# Mutating an antibody Fv against an SCP2 domain-containing protein

The target was an SCP2 domain-containing protein from Verrucomicrobiota.

Target sequence: MNALEAEIAKFLSQRFADVGEISALELAGADVTATLTLQGQAEPVTFRVAGLNWSSDGTTFTLRFREATCSLPWLHAVLGHWSRRTQSTLTLKEDLRLLPLKFKLPRAA

Starting Fv, with heavy (HC) and light (LC) chains each numbered sequentially: VH: EVQLVESGGGLVQPGGSLRLSCAASGFTISEYFMHWVRQAPGKGLEWVARIFPFESTIRYADSVKGRFTISADTSKNTAYLQMNSLRAEDTAVYYCSRQDVQPLYPPDVWGQGTLVTVSS VL: DIQMTQSPSSLSASVGDRVTITCRASQDIDDFLAWYQQKPGKAPKLLIYSATTLQSGVPSRFSGSRSGTDFTLTISSLQPEDFATYYCQQESIYSLTFGQGTKVEIK

Modelled complex:
């Protein structure tokens, strides 16, 4: 795990501390793969978010993705429903810490 | 070797205009924050403007909005500050500075500065 | 709009003295705080970034600390080359702000 991947994993671990712990994260092109140890699961669960792109209006940072999948079948189905309901979009307040993602991920057309 | 060289300073009358240049070498400005920071004689540092060519975003200090325009020409690896409607209080040494954002760092590469004097 | 209040505006000290300079931010700026040293006729030189991390090549007598929105630069034993003006600097995605400066003079 490189330095950028470690920083992303740390950031996400703080936000998901109540449901699990991130043990691995890989950023490859527009795809992120994370391995989590979830409460109540004996084996690690792999999440993949594919086809990421970003945009920003200077105040709001927007991530869009094509697909979110999970190695645990019931959670995969929940993610599919959630992705449709959110239209595969995540918004964040602009922050200097988001700058590295702007270089690693494609910018929305 | 990473370097920034400012030019274009000089003496100008109130209401006049000047264009400052910041020529960069040893790195490509397209993926960095490029800043202009000024210092009036005997005074502190004042941030003026920032451009991020990568996403084409620009920020200005309130004191210069509407009068100054920051720009970048990535093909010439040069940032510019167009200063219009100059006033006596714009008299300062103008520094160009680079800020690395991978990882995030404060401005740490500075040019030598170029003096702008606005006087009747 | 974030304001940085730096104090004192000047101080007189002798070689070997412990010097402390403070900056207060008007709101939470996390650890996006840097300290610069500037000598007459020269560009500012970065000393400390992320509130507490020494820049490469900066002597260990310099240190930075943070308590909430209060930030401190300390020189543990002042040397002749440390007589200069010091600035704190913060940055947000919107703007960059310097403190007013602290001139450290020979007593």
């Amino acid at each position: 795990m490189n330095a950028l991947e470690a920083e992303i994993a740390k950031f996400l671990s703080q936000r998901f501390a109540d449901v699990g712990e991130i043990s691995a994260l890989e950023l490859a092109g527009a795809d992120v793969t994370a391995t989590l140890t979830l409460q109540g699961q004996a084996e690690p669960v792999t999440f993949r978010v594919a086809g990421l792109n970003w945009s920003s209006d200077g105040t709001t940072f927007t991530l869009r993705f094509r697909e979110a999948t999970c190695s645990l079948p019931w959670l995969h189905a929940v993610l599919g429903h959630w992705s449709r309901r959110t239209q595969s979009t995540l918004t964040l307040k602009e922050d200097l810490r988001l700058l590295p993602l702007k270089f690693k991920l494609p910018r929305a057309a | 070797e990473v370097q920034l060289v400012e030019s274009g300073g000089g003496l100008v009358q109130p209401g006049g205009s000047l264009r400052l240049s910041c020529a960069a070498s040893g790195f490509t400005i397209s993926e960095y924050f490029m800043h202009w920071v000024r210092q009036a004689p005997g005074k502190g540092l004042e941030w003026v403007a920032r451009i991020f060519p990568f996403e084409s975003t620009i920020r200005y200090a309130d004191s210069v909005k509407g009068r100054f325009t920051i720009s970048a020409d990535t093909s010439k690896n040069t940032a510019y500050l167009q200063m219009n409607s100059l006033r006596a209080e714009d008299t300062a040494v103008y520094y160009c500075s680079r800020q690395d954002v991978q990882p995030l760092y404060p401005p740490d590469v500075w040019g030598q500065g170029t003096l702008v004097t606005v006087s009747s | 709009d974030i304001q940085m209040t730096q104090s004192p505006s000047s101080l007189s000290a002798s070689v070997g003295d412990r010097v402390t300079i403070t900056c207060r931010a008007s709101q939470d700026i996390d650890d996006f705080l840097a300290w610069y040293q500037q000598k007459p006729g020269k560009a500012p030189k970065l000393l400390i970034y992320s509130a507490t991390t020494l820049q490469s090549g900066v002597p260990s007598r310099f240190s930075g600390s943070r308590s909430g929105t209060d930030f401190t630069l300390t020189i543990s034993s002042l040397q002749p080359e440390d007589f200069a003006t010091y600035y704190c600097q913060q940055e947000s995605i919107y703007s960059l702000t310097f403190g007013q400066g602290t001139k450290v003079e020979i007593k």

The structures and binding effects described here are plausible, but all were computed and none measured.

## Trial 1: HC L104I

HC Leu104, in CDR-H3, rested against Leu96 on a target helix and was changed to isoleucine. Predicted affinity was lower, so the starting design remained the incumbent. The variant could not be placed reliably on the target. Since the two residues are equal in size, side-chain shape probably mattered.

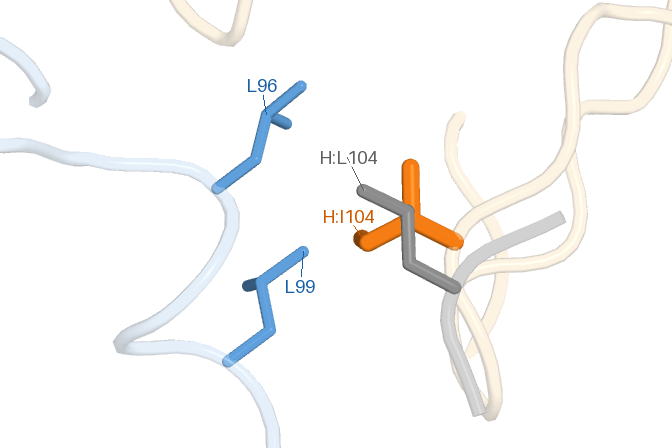
HC L104I near target Leu96 and Leu99, with the old side chain gray, the new one orange and target residues blue. Dashes in these pictures mark polar contacts in a single prediction; the discussion ignores those that don't recur across predictions.

## Trial 2: HC F54S/E55S

Serines replaced two CDR-H2 residues. HC Phe54 had lain against target Trp54, Lys102 and Phe103. HC Glu55 had formed a salt bridge with target Lys102 and a backbone hydrogen bond with Arg107, though it sat near the like-charged Glu94. The variant was expected to be a weaker binder. Its pose was uncertain, but losing the ring and the salt bridge plausibly outweighed any relief of repulsion.

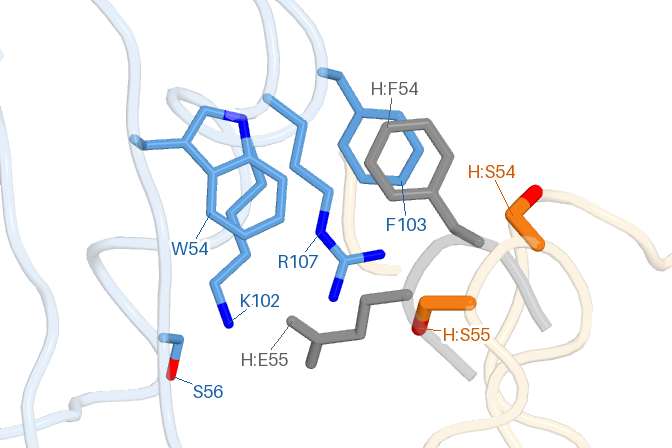
HC F54S/E55S laid onto the incumbent's pose, with target Trp54, Ser56, Lys102, Phe103 and Arg107.

## Trial 3: HC F52I

HC Phe52, which touched target Leu99 and Phe103 from CDR-H2, became isoleucine. This lowered predicted affinity and left no dependable model of the complex. Isoleucine is still hydrophobic, so the reach and flat face of the ring were probably what suited this patch.

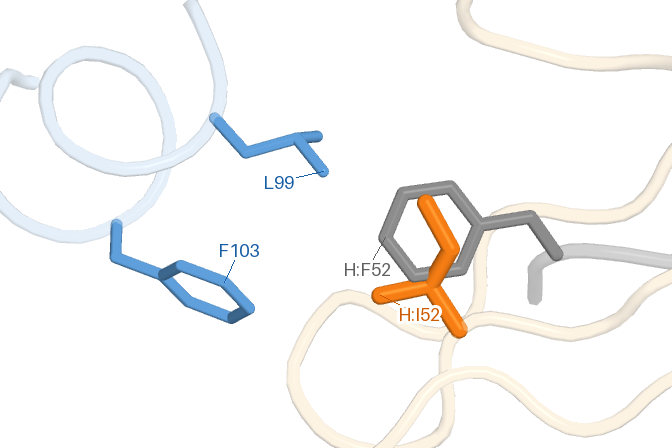
HC F52I beside target Leu99 and Phe103.

## Trial 4: HC E31T/F33M

In CDR-H1, threonine replaced HC Glu31, which contacted target Phe103, and methionine replaced HC Phe33, which met target Leu96 and Leu99. A weaker binder was predicted, with an unresolved binding mode. Flexible methionine may have covered the leucines less well, although either mutation could have been responsible.

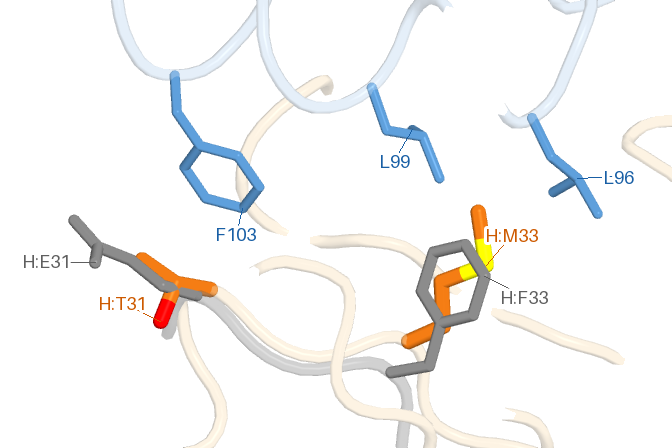
HC E31T/F33M with target Leu96, Leu99 and Phe103.

## Trial 5: HC Q102F/L104G

HC Gln102, against target Phe103, became phenylalanine, while HC Leu104, against target Leu96, became glycine. Predicted affinity fell below the incumbent's, and the new contacts could not be trusted. Glycine removes a hydrophobic side chain and can loosen a loop, which may have cost more than the added ring offered.

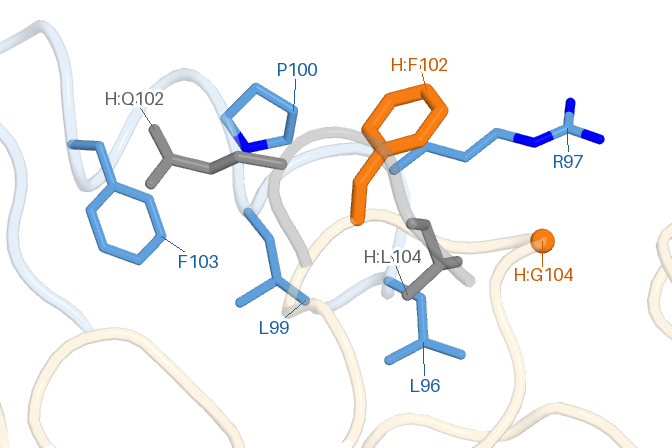
HC Q102F/L104G superimposed on the incumbent's pose, with target Leu96, Arg97, Leu99, Pro100 and Phe103.

## Trial 6: LC D31A

LC Asp31, in CDR-L1, formed a salt bridge with target Arg97 and was trimmed to alanine. The result was expected to be a weaker binder. No reliable pose emerged, but the simplest reading was that negative charge near this arginine helped, even with LC Asp30 still present.

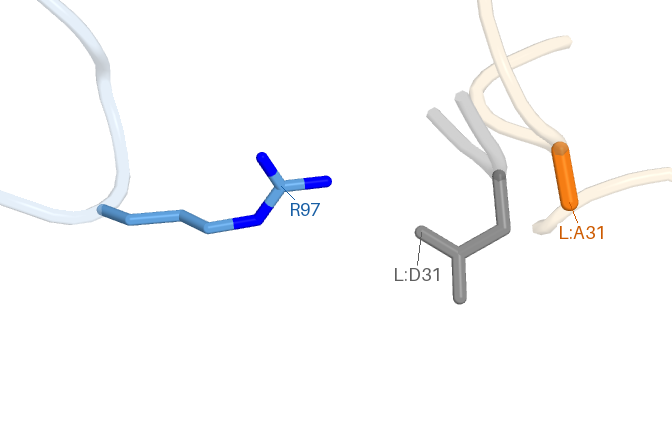
LC D31A next to target Arg97.

## Trial 7: HC E31K / LC S92D

Lysine replaced HC Glu31, which lay on target Phe103, and aspartate replaced LC Ser92, which only grazed target Leu96. The pair gave lower predicted affinity and no clear placement. Neither old contact was ionic, so the contacts did not explain the effect of these charge changes.

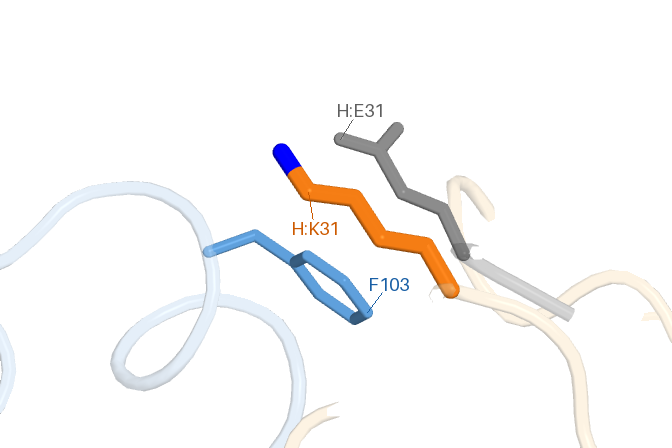
HC E31K beside target Phe103.

## Trial 8: HC L104D

HC Leu104, the CDR-H3 partner of target Leu96, was changed to aspartate. Predicted affinity was lower, and the bound geometry was uncertain. A carboxylate is costly to bury against leucine, and together with the isoleucine and glycine variants, this suggested a need for both hydrophobicity and leucine's shape.

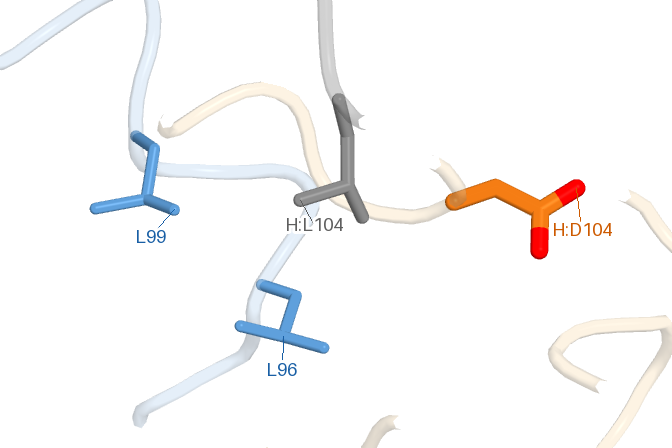
HC L104D laid onto the incumbent's pose, near target Leu96 and Leu99.

## Trial 9: HC Q102E

HC Gln102 leaned on target Phe103, and glutamate kept its shape while adding a charge. The variant was expected to bind more weakly. There was no firm pose to inspect, but a neutral amide was probably easier to accommodate beside the aromatic ring.

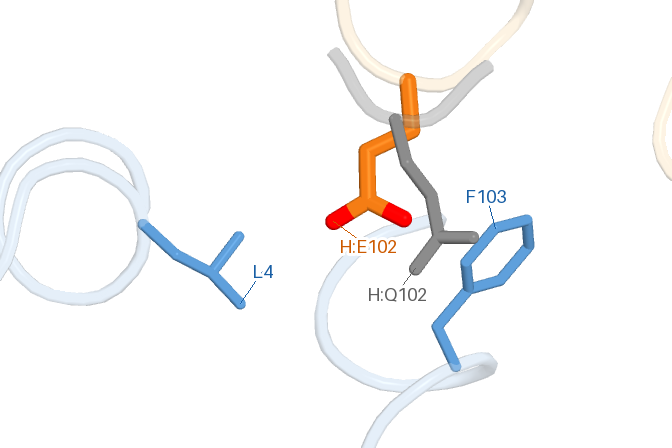
HC Q102E with target Leu4 and Phe103.

## Trial 10: HC F33L / LC D30S

HC Phe33, on target Leu96 and Leu99, became leucine, and LC Asp30, paired with target Arg97, became serine. Predicted affinity dropped, leaving the starting design as the incumbent. The complex was poorly defined. Reduced hydrophobic coverage, loss of the salt bridge, or both could have accounted for the drop.

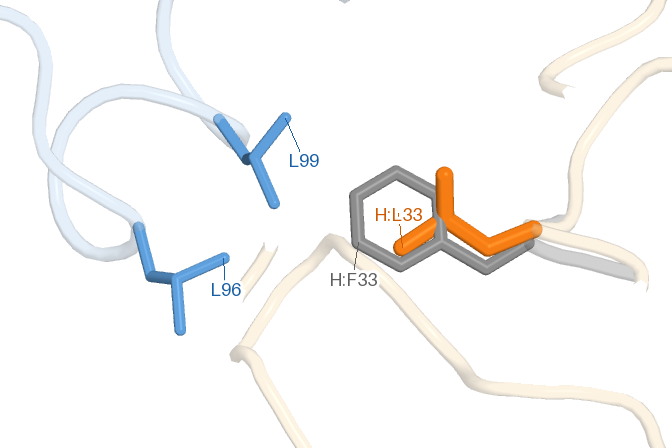
HC F33L overlaid on the incumbent's pose, with target Leu96 and Leu99.

## Trial 11: HC S56G / LC I93V

Glycine replaced HC Ser56, which had no persistent target contact, and valine replaced LC Ile93, which touched target Glu94 and Leu96 from CDR-L3. Predicted affinity was higher, and both mutations passed into the new incumbent.

LC Val93 now met target Glu94 and Asp95. HC Gly56 made no lasting contact, but its neighbour HC Glu55 settled against target Trp54. Glycine may have let CDR-H2 adjust, or the smaller valine may have fitted better; the trial did not separate them.

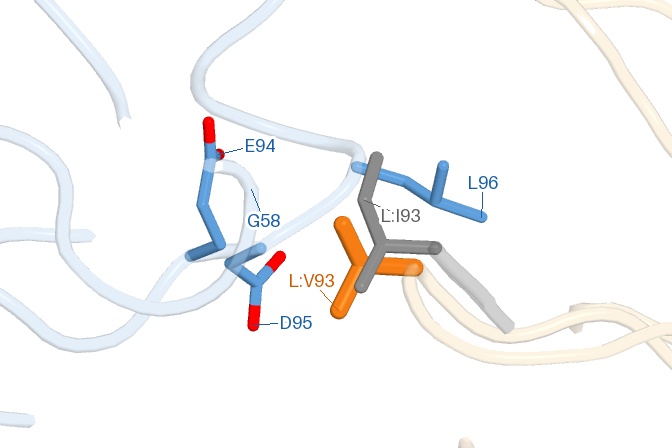
LC I93V with target Gly58, Glu94, Asp95 and Leu96.

## Trial 12: HC P103K / LC S92T

HC Pro103, without a stable target contact, became lysine, and LC Ser92, at the edge of target Leu96, became threonine. This design was expected to be a stronger binder and became the incumbent.

Neither new residue engaged the target more than its predecessor. Instead, HC Leu104 reached target Pro100, LC Val93 reached target Leu99, and LC Tyr94 reached target Lys93. Meanwhile HC Phe33, Phe52 and Glu55 lost their packing against target Leu96, Leu99 and Trp54, respectively. The benefit was probably indirect, perhaps a resettling of the loops, and could not be assigned to either mutation.

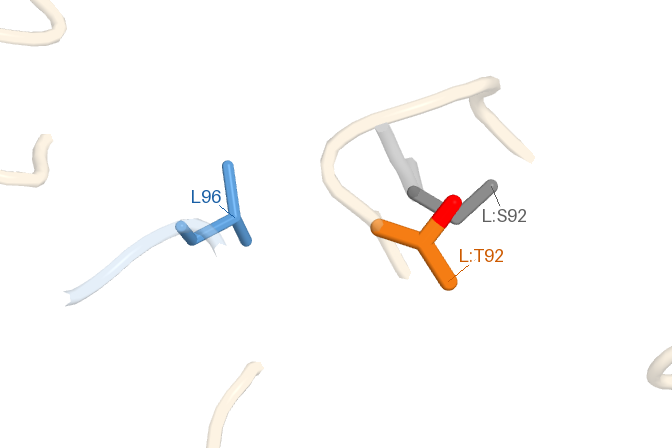
LC S92T near target Leu96.

## Trial 13: HC E31L/E55R

Leucine replaced HC Glu31, on target Phe103. Arginine replaced HC Glu55, which sat near target Glu94 while bonding to Lys102 and Arg107. Predicted affinity was far lower, and no convincing pose was found. Arginine might have suited target Glu94, but it would also have turned attraction to Lys102 into repulsion. The leucine may have contributed too.

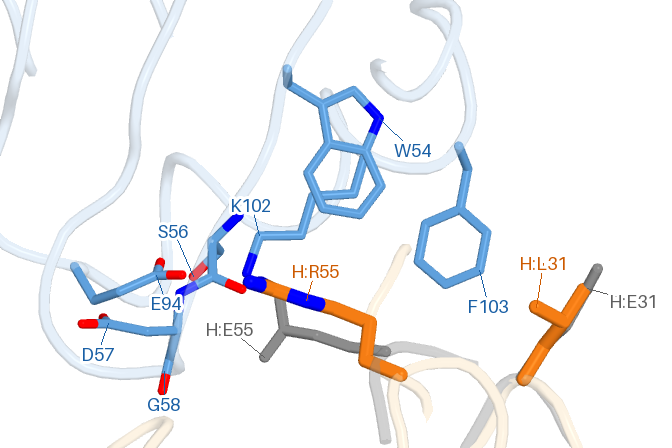
HC E31L/E55R laid onto the incumbent's pose, with target residues including Trp54, Glu94, Lys102 and Phe103.

## Trial 14: LC F32Y/V93N

LC Phe32, against target Leu96 and Arg97, became tyrosine. LC Val93, touching target Glu94, Asp95, Leu96 and Leu99, became asparagine. The variant was expected to be a much weaker binder, and the incumbent stood.

LC Tyr32 kept the ring's contacts, but LC Asn93 made no consistent ones. LC Asp31 lost its salt bridge to target Arg97, and LC Tyr94 traded packing on target Lys93 for a hydrogen bond to Glu94. HC Glu55 gained a hydrogen bond to target Ser56, and HC Leu104 gained contact with target Leu96. These additions apparently did not repay the lost packing and salt bridge, though neither mutation was tested alone.

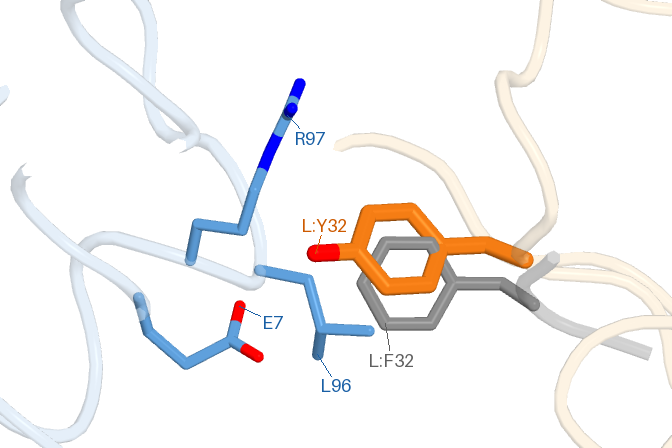
LC F32Y with target Glu7, Leu96 and Arg97.

## Trial 15: HC F33M / LC D31Y

Methionine replaced HC Phe33, by now resting only on target Leu99, and tyrosine replaced LC Asp31, the partner of target Arg97. Predicted affinity fell sharply, and the variant's position on the target was unclear. The result agreed with earlier losses at both positions, suggesting that the ring, the charge or both were useful.

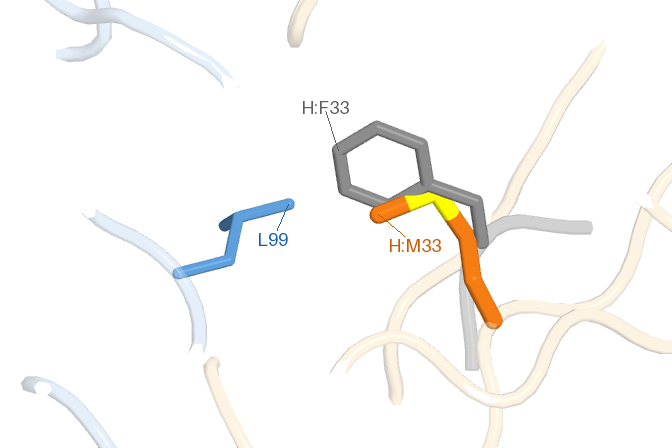
HC F33M beside target Leu99.

## Trial 16: LC E91Y

LC Glu91, in CDR-L3, lay against target Leu96 and was changed to tyrosine. Predicted affinity was higher, making this the incumbent. LC Tyr91 kept that contact, HC Leu104 joined it there, and HC Phe52 regained target Leu99 as LC Val93 let go of it. An aromatic ring was probably a better neighbour for leucine than a carboxylate, which must shed water to pack there.

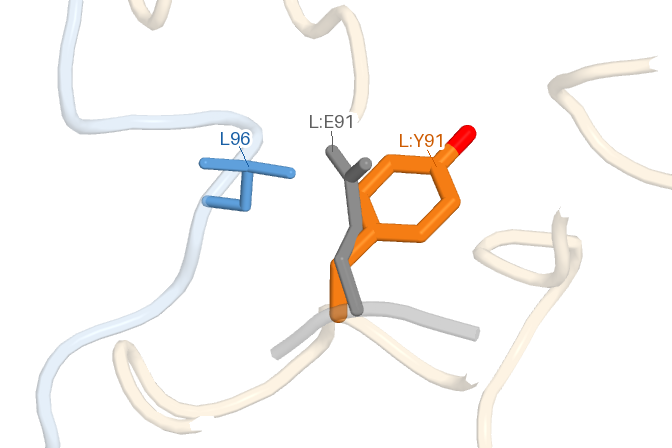
LC E91Y next to target Leu96.

## The final design: HC S56G/P103K / LC E91Y/S92T/I93V

The best design came from trial 16 and also carried the mutations of trials 11 and 12. It was expected to be a far stronger binder than the start, and its interface was modelled with confidence.

Final sequences: VH: EVQLVESGGGLVQPGGSLRLSCAASGFTISEYFMHWVRQAPGKGLEWVARIFPFEGTIRYADSVKGRFTISADTSKNTAYLQMNSLRAEDTAVYYCSRQDVQKLYPPDVWGQGTLVTVSS VL: DIQMTQSPSSLSASVGDRVTITCRASQDIDDFLAWYQQKPGKAPKLLIYSATTLQSGVPSRFSGSRSGTDFTLTISSLQPEDFATYYCQQYTVYSLTFGQGTKVEIK

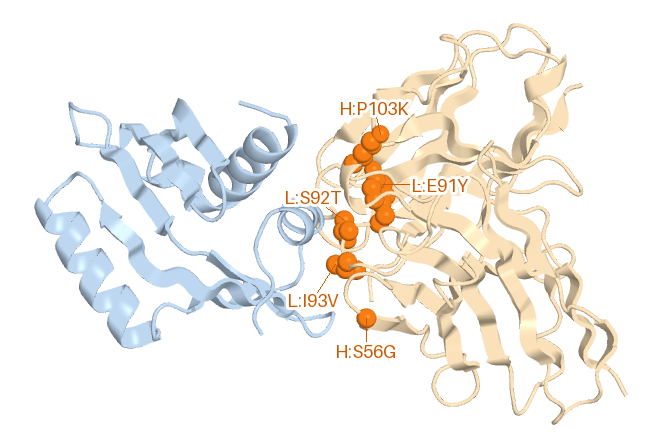
The final complex, with the target pale blue, the binder pale orange and side chains that differ from the start as orange spheres.

## What this target wants from a binder

The predictions favored aromatic and aliphatic cover for the target's helical patch of Leu96, Leu99 and Phe103. HC Phe33, Phe52, Phe54, Val101 and Leu104 supplied it, along with LC Phe32 and Tyr91. Single mutations supported a ring at HC 52, leucine at HC 104, neutral glutamine over glutamate at HC 102, and tyrosine over glutamate at LC 91.

Around that patch, they favored acidic residues facing the target's basic ones: HC Glu55 for Lys102, and LC Asp30 and Asp31 for Arg97, although only LC Asp30 held that bridge in the final model. HC Thr57 and Arg59 engaged the target's Asp57 to Thr59 loop but were never varied. Changes at loop positions with little direct contact also accompanied higher predicted affinity, though only in paired mutations.

The predictions argued against removing the HC rings, adding charge against the hydrophobic patch, or giving up the flanking salt bridges. Replacing HC Glu31 and putting asparagine at LC 93 also looked unfavorable, with the caution that neither was tried alone.